The binder studied here, a nanobody, covers a patch of phosphopantetheine adenylyltransferase from Lactobacillaceae where several strands lie beside a helix, bordered by loops. Every structure and every effect on binding described below comes from computation, not experiment.

Target sequence: MTKAVFPGSFDPLTNGHLDIINRASRLFDHLVVVVGYNNQKKSWIDVNKRVDLIQRSVDRLTNVSVLSTTGLIVDLMEQIDAQVIIRGVRNTNDFDAEKSLANFNRQLGSDIDTVLIPTTTNFESLSSTRVRELYHFKKSVKNYVPQPVFDFINEKRGLDEK

Starting binder sequence: QVQLQESGGGLEQPGGSLRLSCATSGVISYIERMGWYRQAPGKQRELVATFYQGKPSEYADFVEGRFTISRDNAKNTVYLQMNGLRPEDTAVYYCHAEIWSNSRNKLEDYWGQGTQVTVSS

Computed backbone of the complex, before any changes:
């Protein structure tokens, strides 16, 4: 039985993230989406809301769970008996950064490996930052985020523009 | 504040049946294990049946095929169908879960208050 984790800030979850989740959920017996956060930094969406939105976006995937943590991913993985870290890569800069992080995590937990999944071409320029920019410039985020995230962002926009 | 609430206990005759339920409430992040333990008077609490990551993983030997654990995936509710009840099944039955605490960064054990099952001799 193999359990993988997919860590990220997911501020917000994007359709690029959801694509990786769907693909990884078919490769492993269980996938845990892990919202990492730092209490000392402001986020765009509260962490509890991010967890809720992700859960609603993946609820039809019976082998996917969602949680959050402020701690090291390797400590979480030891406690829940997870063996693999999943990361998406969009480009060579992503690859270099993820290779460095994977080496760091392997030093902390010797039985942990990282699997890098290349994003599909249509998601290579999609990021949470791009979604936040579209919101800032009052542009629609439809087609960039899952429906629960879209509904939340529109409700937020309606309240802000009142 | 995760809470577990058992229901379905009661008095039954030998050979009878009961169905226990355990509902969870509060913020639920990730459930590692969920299931049932029991404690008879003067005895230690013992495993009855448990799920691991949503799959049935263990039944105690004394169950002998008489009990079935099941889950309502939509509601995080776990059931114990108890058939062929015997006087030695008399005990308080506890719901148990291991759930990740987002705020404390650890798996924590949660217990219900228990429901009494009594099988007449």
């Amino acid at each position: 039985m193999t359990k993988a984790v997919f860590p990220g800030s997911f501020d917000p979850l994007t359709n690029g993230h959801l694509d990786i989740i769907n693909r990884a959920s078919r490769l492993f017996d269980h996938l845990v989406v892990v919202v990492g956060y730092n209490n000392q930094k402001k986020s765009w969406i509260d962490v509890n809301k991010r967890v809720d939105l992700i859960q609603r976006s993946v609820d039809r995937l019976t082998n996917v769970s969602v949680l959050s943590t402020t701690g090291l991913i390797v400590d979480l993985m030891e406690q829940i008996d997870a063996q693999v870290i999943i990361r998406g890569v969009r480009n060579t800069n992503d690859f270099d950064a993820e290779k460095s992080l994977a080496n760091f995590n392997r030093q902390l937990g010797s039985d942990i490996d990282t699997v890098l999944i290349p994003t599909t071409t249509n998601f290579e320029s999609l990021s949470s930052t791009r979604v936040r920019e579209l919101y800032h410039f009052k542009k629609s985020v439809k087609n960039y985020v899952p429906q629960p995230v879209f509904d939340f962002i529109n409700e937020k926009r309606g309240l802000d523009e009142k | 504040q995760v809470q577990l609430q058992e229901s379905g206990g009661g008095l039954e005759q030998p050979g009878g049946s009961l169905r226990l339920s355990c509902a969870t409430s509060g913020v639920i992040s990730y459930i590692e294990r969920m299931g049932w333990y029991r404690q008879a008077p003067g005895k230690q609490r013992e495993l009855v049946a448990t799920f691991y990551q949503g799959k049935p993983s263990e039944y105690a030997d004394f169950v002998e095929g008489r009990f079935t654990i099941s889950r309502d995936n939509a509601k995080n509710t776990v059931y114990l169908q108890m058939n062929g009840l015997r006087p030695e099944d008399t005990a308080v039955y506890y719901c148990h879960a291991e759930i990740w605490s987002n705020s404390r960064n650890k798996l924590e054990d949660y217990w219900g208050q228990g429901t009494q099952v009594t099988v007449s001799s």

Residues are numbered sequentially along each chain, not by an antibody scheme. A script chooses the changes, always in the binder, and each mutant is built on and compared with the incumbent, the best design so far.

Binder Tyr30, in CDR1, hydrogen-bonds to target Lys3 and rests against target Val32, Ser65, Leu67 and Ile80. Binder Gln53, in CDR2, leans on that same lysine. Does Tyr30→Leu with Gln53→Leu sacrifice binding strength?

Prediction: Yes, a great deal. The mutant has no reliable pose. Leucine offers neither tyrosine's broad ring nor a polar tip for the lysine, which may matter, though either change could be responsible.

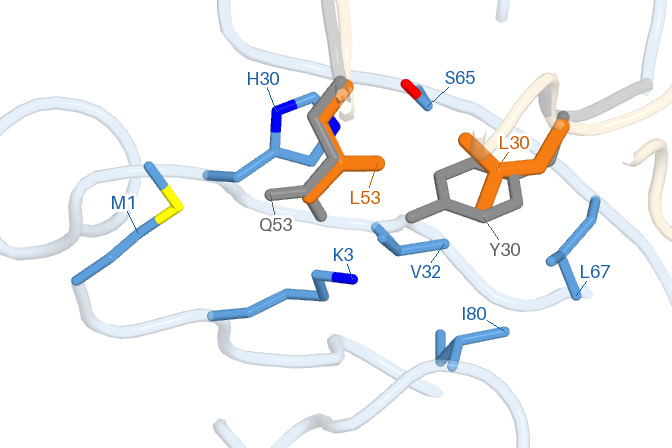
Tyr30→Leu and Gln53→Leu overlaid on the incumbent's pose near target Lys3, Val32, Leu67 and Ile80, with old side chains gray, new ones orange and target residues blue. Dashes in these pictures mark polar contacts in a single prediction; a bond that most other predictions lack is treated as absent in the text.

Binder Asp109, in CDR3, has no lasting contact with the target. With Asp109→Asn, does the binder become less sticky?

Prediction: No, it becomes stickier, and this mutant is the new incumbent. Asn109 makes no lasting contact either, but binder Glu32 now meets target Ile80, binder Lys55 forms a salt bridge with target Asp81, and binder Gln53 trades its packing on target Lys3 for a backbone hydrogen bond. Removing the charge seems to act indirectly.

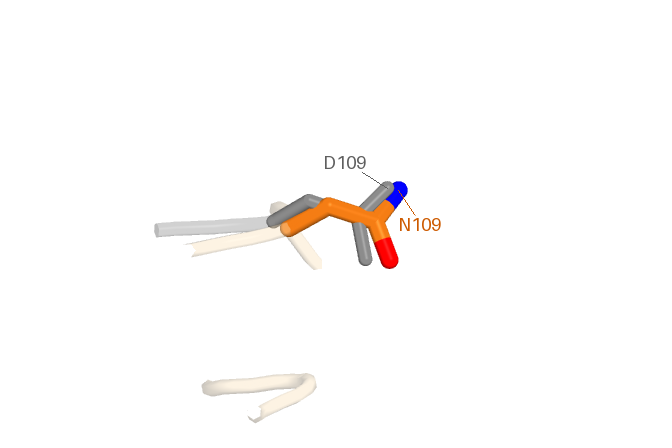
Asp109→Asn, with no target residue near enough to draw.

Binder Lys55, in CDR2, lies against target Asp81 and forms a salt bridge with it. Is the Lys55→Arg mutant worse at binding than the incumbent?

Prediction: No, they are comparable, and the incumbent stays. Arginine loses the packing but keeps the bridge, suggesting that either positive side chain serves.

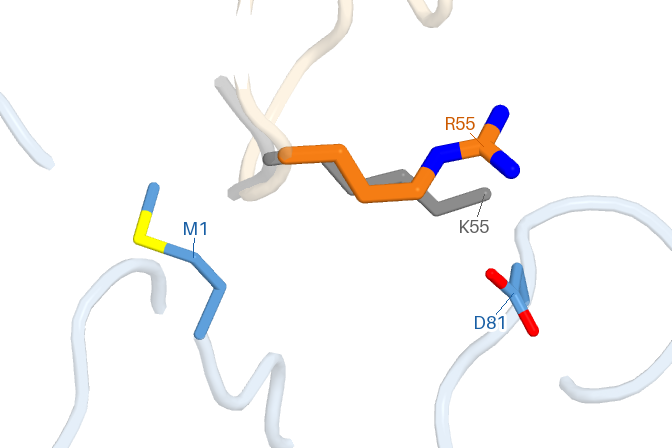
Lys55→Arg beside target Met1 and Asp81.

Binder Leu107, in CDR3, nestles against Gln79 and Ile80 of the target helix, and its backbone hydrogen-bonds to that glutamine. Does Leu107→Phe compromise binding?

Prediction: Yes, severely, and no dependable pose emerges. Phenylalanine is also hydrophobic, so the likely problem is shape: a rigid ring may not fit where leucine does.

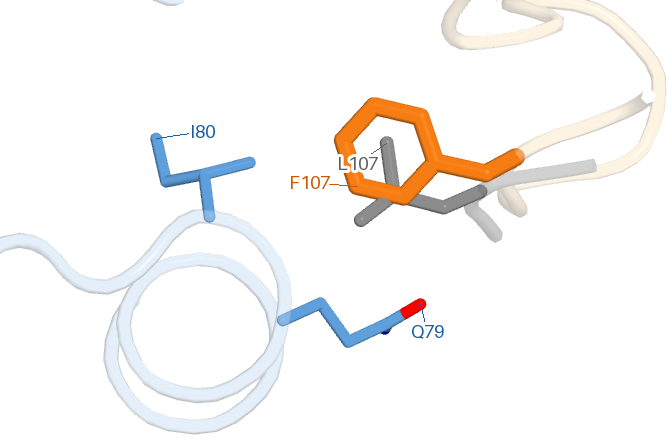
Leu107→Phe beside target Gln79 and Ile80.

Binder Gly54, in CDR2, only grazes target Met1, Asp29 and His30. What would you expect from Gly54→Asp?

Prediction: Expect much weaker binding. Asp54 just brushes target His30, while binder Gln53 loses its backbone bond, Lys55 its salt bridge and Leu107 its packing on target Gln79. The loop may need glycine's flexibility, or the new charge may be unwelcome near target Asp29.

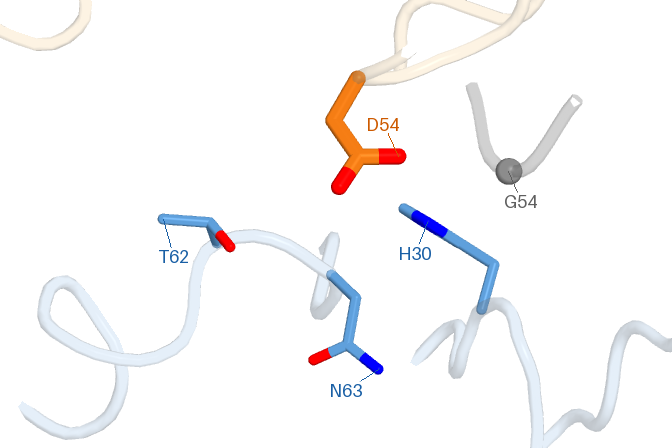
Gly54→Asp near target His30, Thr62 and Asn63, with the old binder overlaid on the new pose.

Binder Glu32, in CDR1, forms a salt bridge with target Lys3 and touches target Ile80. Binder Asn105, in CDR3, hydrogen-bonds to target Thr69 and Thr70 and, through its backbone, to target Gln79. How would Glu32→Pro with Asn105→Gly alter the interaction?

Prediction: It would weaken it greatly, leaving the pose uncertain. Both polar side chains disappear, and proline stiffens a backbone while glycine loosens it. The two effects cannot be separated.

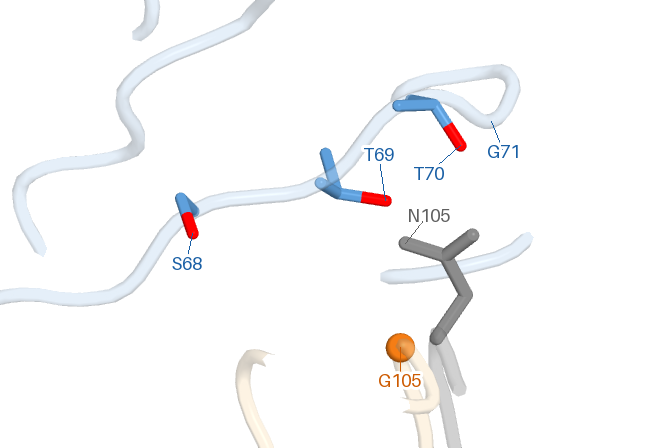
Asn105→Gly beside target Ser68, Thr69, Thr70 and Gly71.

Binder Trp100, in CDR3, covers target Leu67, Leu76 and Gln79 and hydrogen-bonds to the backbone of target Ser68. Binder Lys106 hardly reaches target Gln79. Does Trp100→Tyr with Lys106→Leu cost binding strength?

Prediction: Yes, heavily, with no trustworthy pose. Tyrosine may be unable to cover the leucines and supply the hydrogen bond at once, although the change at 106 could also contribute.

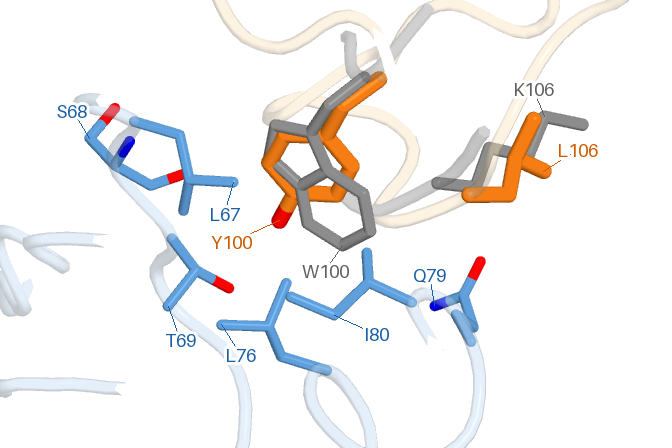
Trp100→Tyr and Lys106→Leu overlaid on the incumbent's pose near target Leu67, Ser68, Leu76 and Gln79.

Binder Tyr52, in CDR2, makes no consistent target contact. Binder Asn102, in CDR3, sits against target Ser68 and hydrogen-bonds to its side chain and backbone. With Tyr52→Asn and Asn102→Ser, does the binder become less sticky?

Prediction: No, it grows stickier, and both changes pass into the new incumbent. Ser102 keeps both hydrogen bonds without the packing, so a small hydroxyl appears sufficient, while Asn52 has no regular target partner. The contacts do not explain the gain.

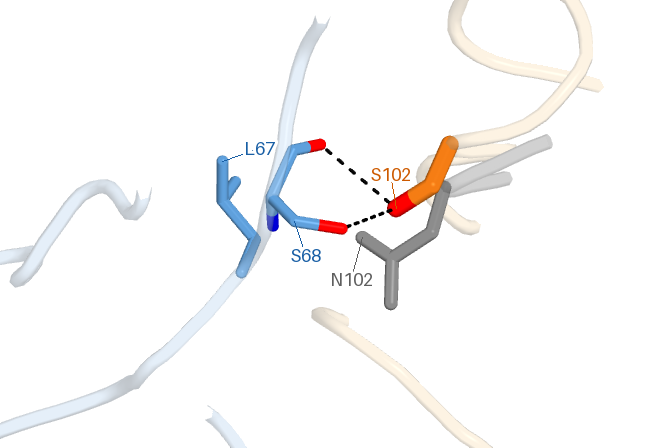
Asn102→Ser beside target Leu67 and Ser68.

Binder Tyr30 still links target Lys3 to the patch around target Leu67, and binder Leu107 still meets target Gln79 and Ile80. Is the mutant with Tyr30→Leu and Leu107→Ile worse at binding?

Prediction: Yes, far worse, and it finds no convincing placement. Leucine at 30 again lacks the hydroxyl, and isoleucine branches closer to the backbone than leucine, perhaps spoiling the fit at 107. Neither change is tested alone.

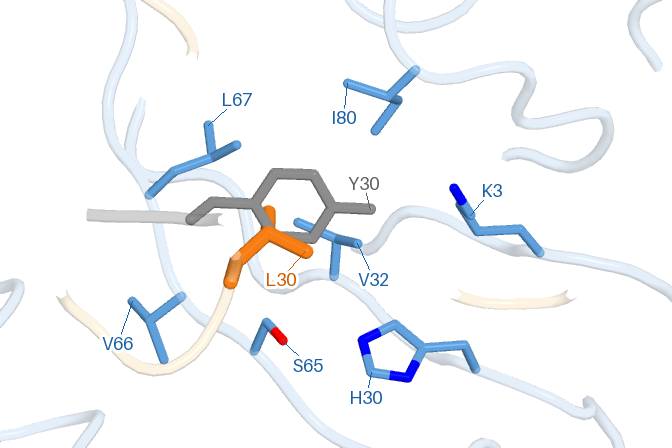
Tyr30→Leu overlaid on the incumbent's pose near target Lys3, Val32, Leu67 and Ile80.

Binder Trp100 spans target Leu67 and Leu76, while binder Leu107 lies against the target helix. Does Trp100→Phe with Leu107→Thr compromise binding?

Prediction: Yes, badly, and the pose is unresolved. Phenylalanine lacks tryptophan's hydrogen-bonding ring nitrogen, and threonine is shorter and more polar than leucine. Either could undermine this largely hydrophobic contact.

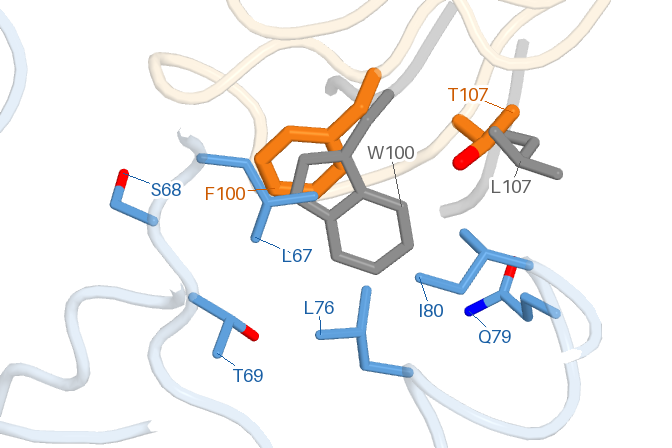
Trp100→Phe and Leu107→Thr overlaid on the incumbent's pose near target Leu67, Leu76, Gln79 and Ile80.

Binder Gln53 now lies against and hydrogen-bonds to target His30, alongside its backbone bond to target Lys3. Binder Leu107 keeps its helix contacts. What would you expect from Gln53→Glu with Leu107→Phe?

Prediction: Expect far weaker binding, with no reliable pose. Phe107 was already damaging alone and may suffice to explain this, so little is learned about glutamate at 53.

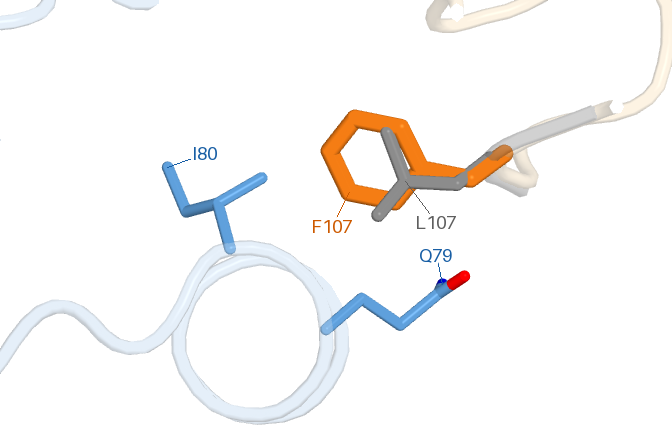
Leu107→Phe overlaid on the incumbent's pose beside target Gln79 and Ile80.

Binder Lys55 holds its salt bridge with target Asp81. How would Lys55→Tyr alter the interaction?

Prediction: It would weaken it sharply. Tyr55 only skims target Met1 and Asp81, the pose shifts, and binder Gln53 loses its backbone bond to target Lys3. Since arginine was tolerated, the positive charge probably anchors this loop.

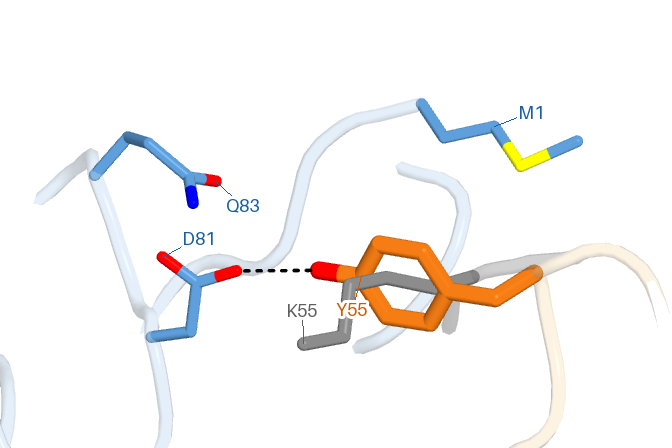
Lys55→Tyr near target Met1, Asp81 and Gln83.

Binder Gln53 bonds to target Lys3 and His30, and binder Asn105 to target Thr69, Thr70 and Gln79. Does Gln53→Asn with Asn105→Tyr sacrifice binding strength?

Prediction: Yes, a large amount. Asn53 keeps all of glutamine's contacts. Tyr105 packs against target Thr70 and still bonds to it and to target Gln79, but loses the bonds to Thr69 and the Thr70 backbone. That points toward position 105 without proving it.

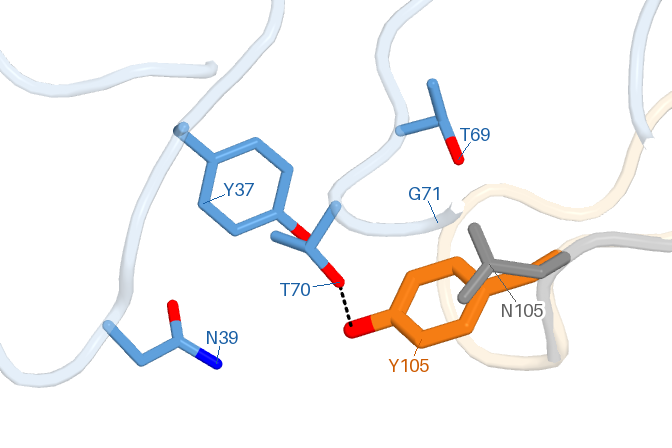
Asn105→Tyr near target Tyr37, Thr69 and Thr70.

Binder Asn105 retains its hydrogen bonds to target Thr69 and Thr70. With Asn105→Thr alone, does the binder become less sticky?

Prediction: Yes, much less, and its placement becomes uncertain. Polarity alone seems insufficient: threonine probably cannot reproduce the reach and bonding geometry of asparagine's amide.

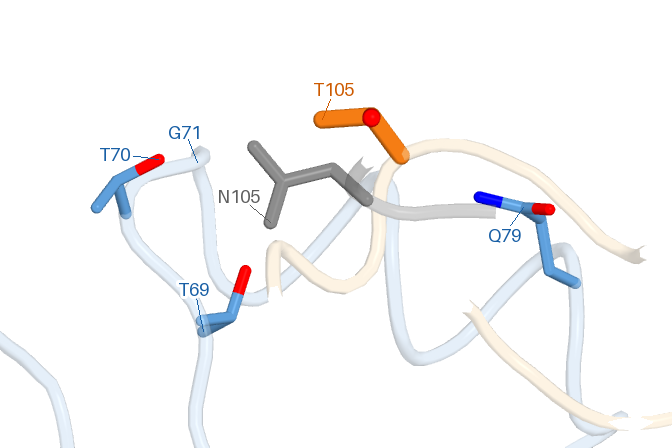
Asn105→Thr overlaid on the incumbent's pose near target Thr69, Thr70 and Gln79.

Binder Gln53 contacts target His30, with its backbone bonded to target Lys3. Is the Gln53→Asp mutant worse at binding?

Prediction: Yes, far worse. Asp53 gains a salt bridge with target Lys3 and still hydrogen-bonds to target His30, but the backbone bond and packing go. Binder Lys55 also leaves target Asp81 to rest on target Met1. The new charge pair apparently costs more in neighboring contacts than it supplies.

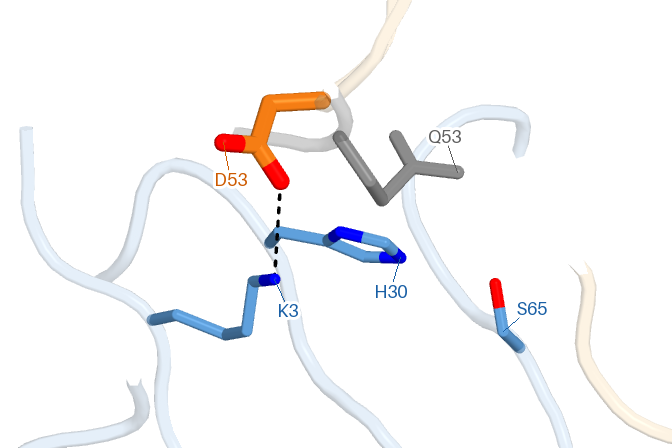
Gln53→Asp near target Lys3, His30 and Ser65.

Binder Glu32 pairs with target Lys3 and touches target Ile80, while binder Lys55 pairs with target Asp81. Does Glu32→Asn with Lys55→Arg compromise binding?

Prediction: No, it is an improvement, and this mutant becomes the incumbent. Asn32 hydrogen-bonds to target Lys3 and still meets target Ile80. Arg55 keeps the salt bridge, adds hydrogen bonds to target Gln83 and the Met1 backbone, and packs against target Lys3, Asp81 and Gln83. Arginine alone made little difference earlier, so the changes may cooperate, though neither can be credited separately.

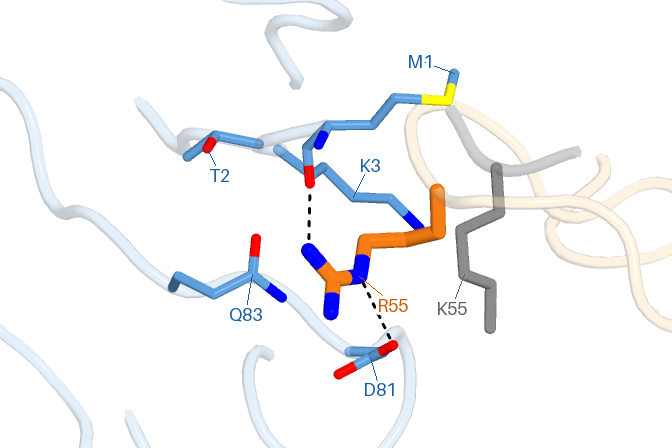
Lys55→Arg among target Met1, Lys3, Asp81 and Gln83.

In this incumbent, binder Asn105 hydrogen-bonds only to target Thr69. What would you expect from Asn105→His?

Prediction: Expect weaker binding, so the incumbent stays. His105 hydrogen-bonds to target Tyr37 and lies against it and Thr69, but loses the bond to the threonine. As with the other replacements here, asparagine's compact amide seems the better fit.

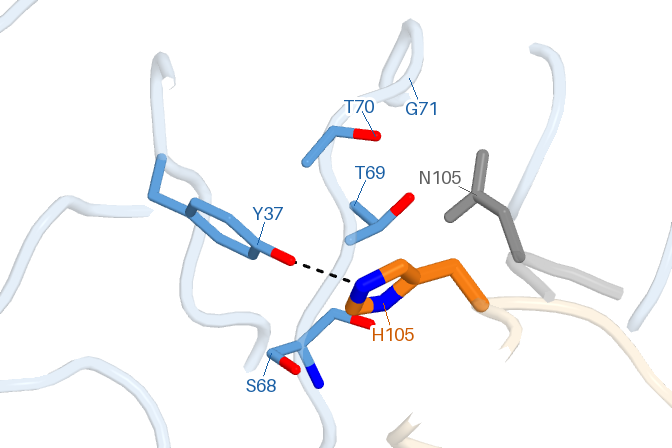
Asn105→His near target Tyr37, Thr69 and Thr70.

The best design overall carries Glu32→Asn, Tyr52→Asn, Lys55→Arg, Asn102→Ser and Asp109→Asn. It is predicted to bind far better than the starting binder, with a confidently modelled interface.

Final binder sequence: QVQLQESGGGLEQPGGSLRLSCATSGVISYINRMGWYRQAPGKQRELVATFNQGRPSEYADFVEGRFTISRDNAKNTVYLQMNGLRPEDTAVYYCHAEIWSSSRNKLENYWGQGTQVTVSS

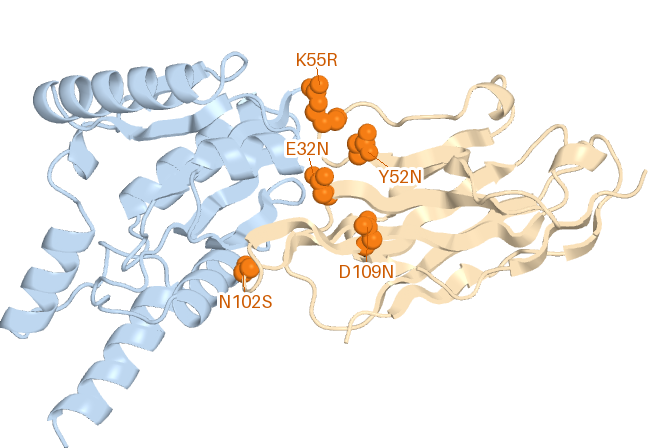
The final complex, with the target pale blue, the binder pale orange and side chains that differ from the start as orange spheres.

For this target, the predictions favor hydrophobic cover over target Leu67, Leu76 and Ile80, supplied by binder Tyr30, Trp100 and Leu107. The two aromatics also make hydrogen bonds, but were only replaced alongside other changes, so their individual importance is inferred. Around this core, the predictions favor serine at binder 102 for target Ser68, asparagine at 105 for target Thr69, and neutral amides at 32 and 53 for target Lys3 and His30. Binder 55 should be positive to meet target Asp81, with arginine making the widest contacts when accompanied by Asn32. Away from the contact surface, they prefer asparagine to aspartate at binder 109.

The predictions argue against aspartate at binder 53 or 54, tyrosine at 55, phenylalanine at 107, and replacing Asn105. They also disfavor new contacts that come at the expense of the established ones nearby.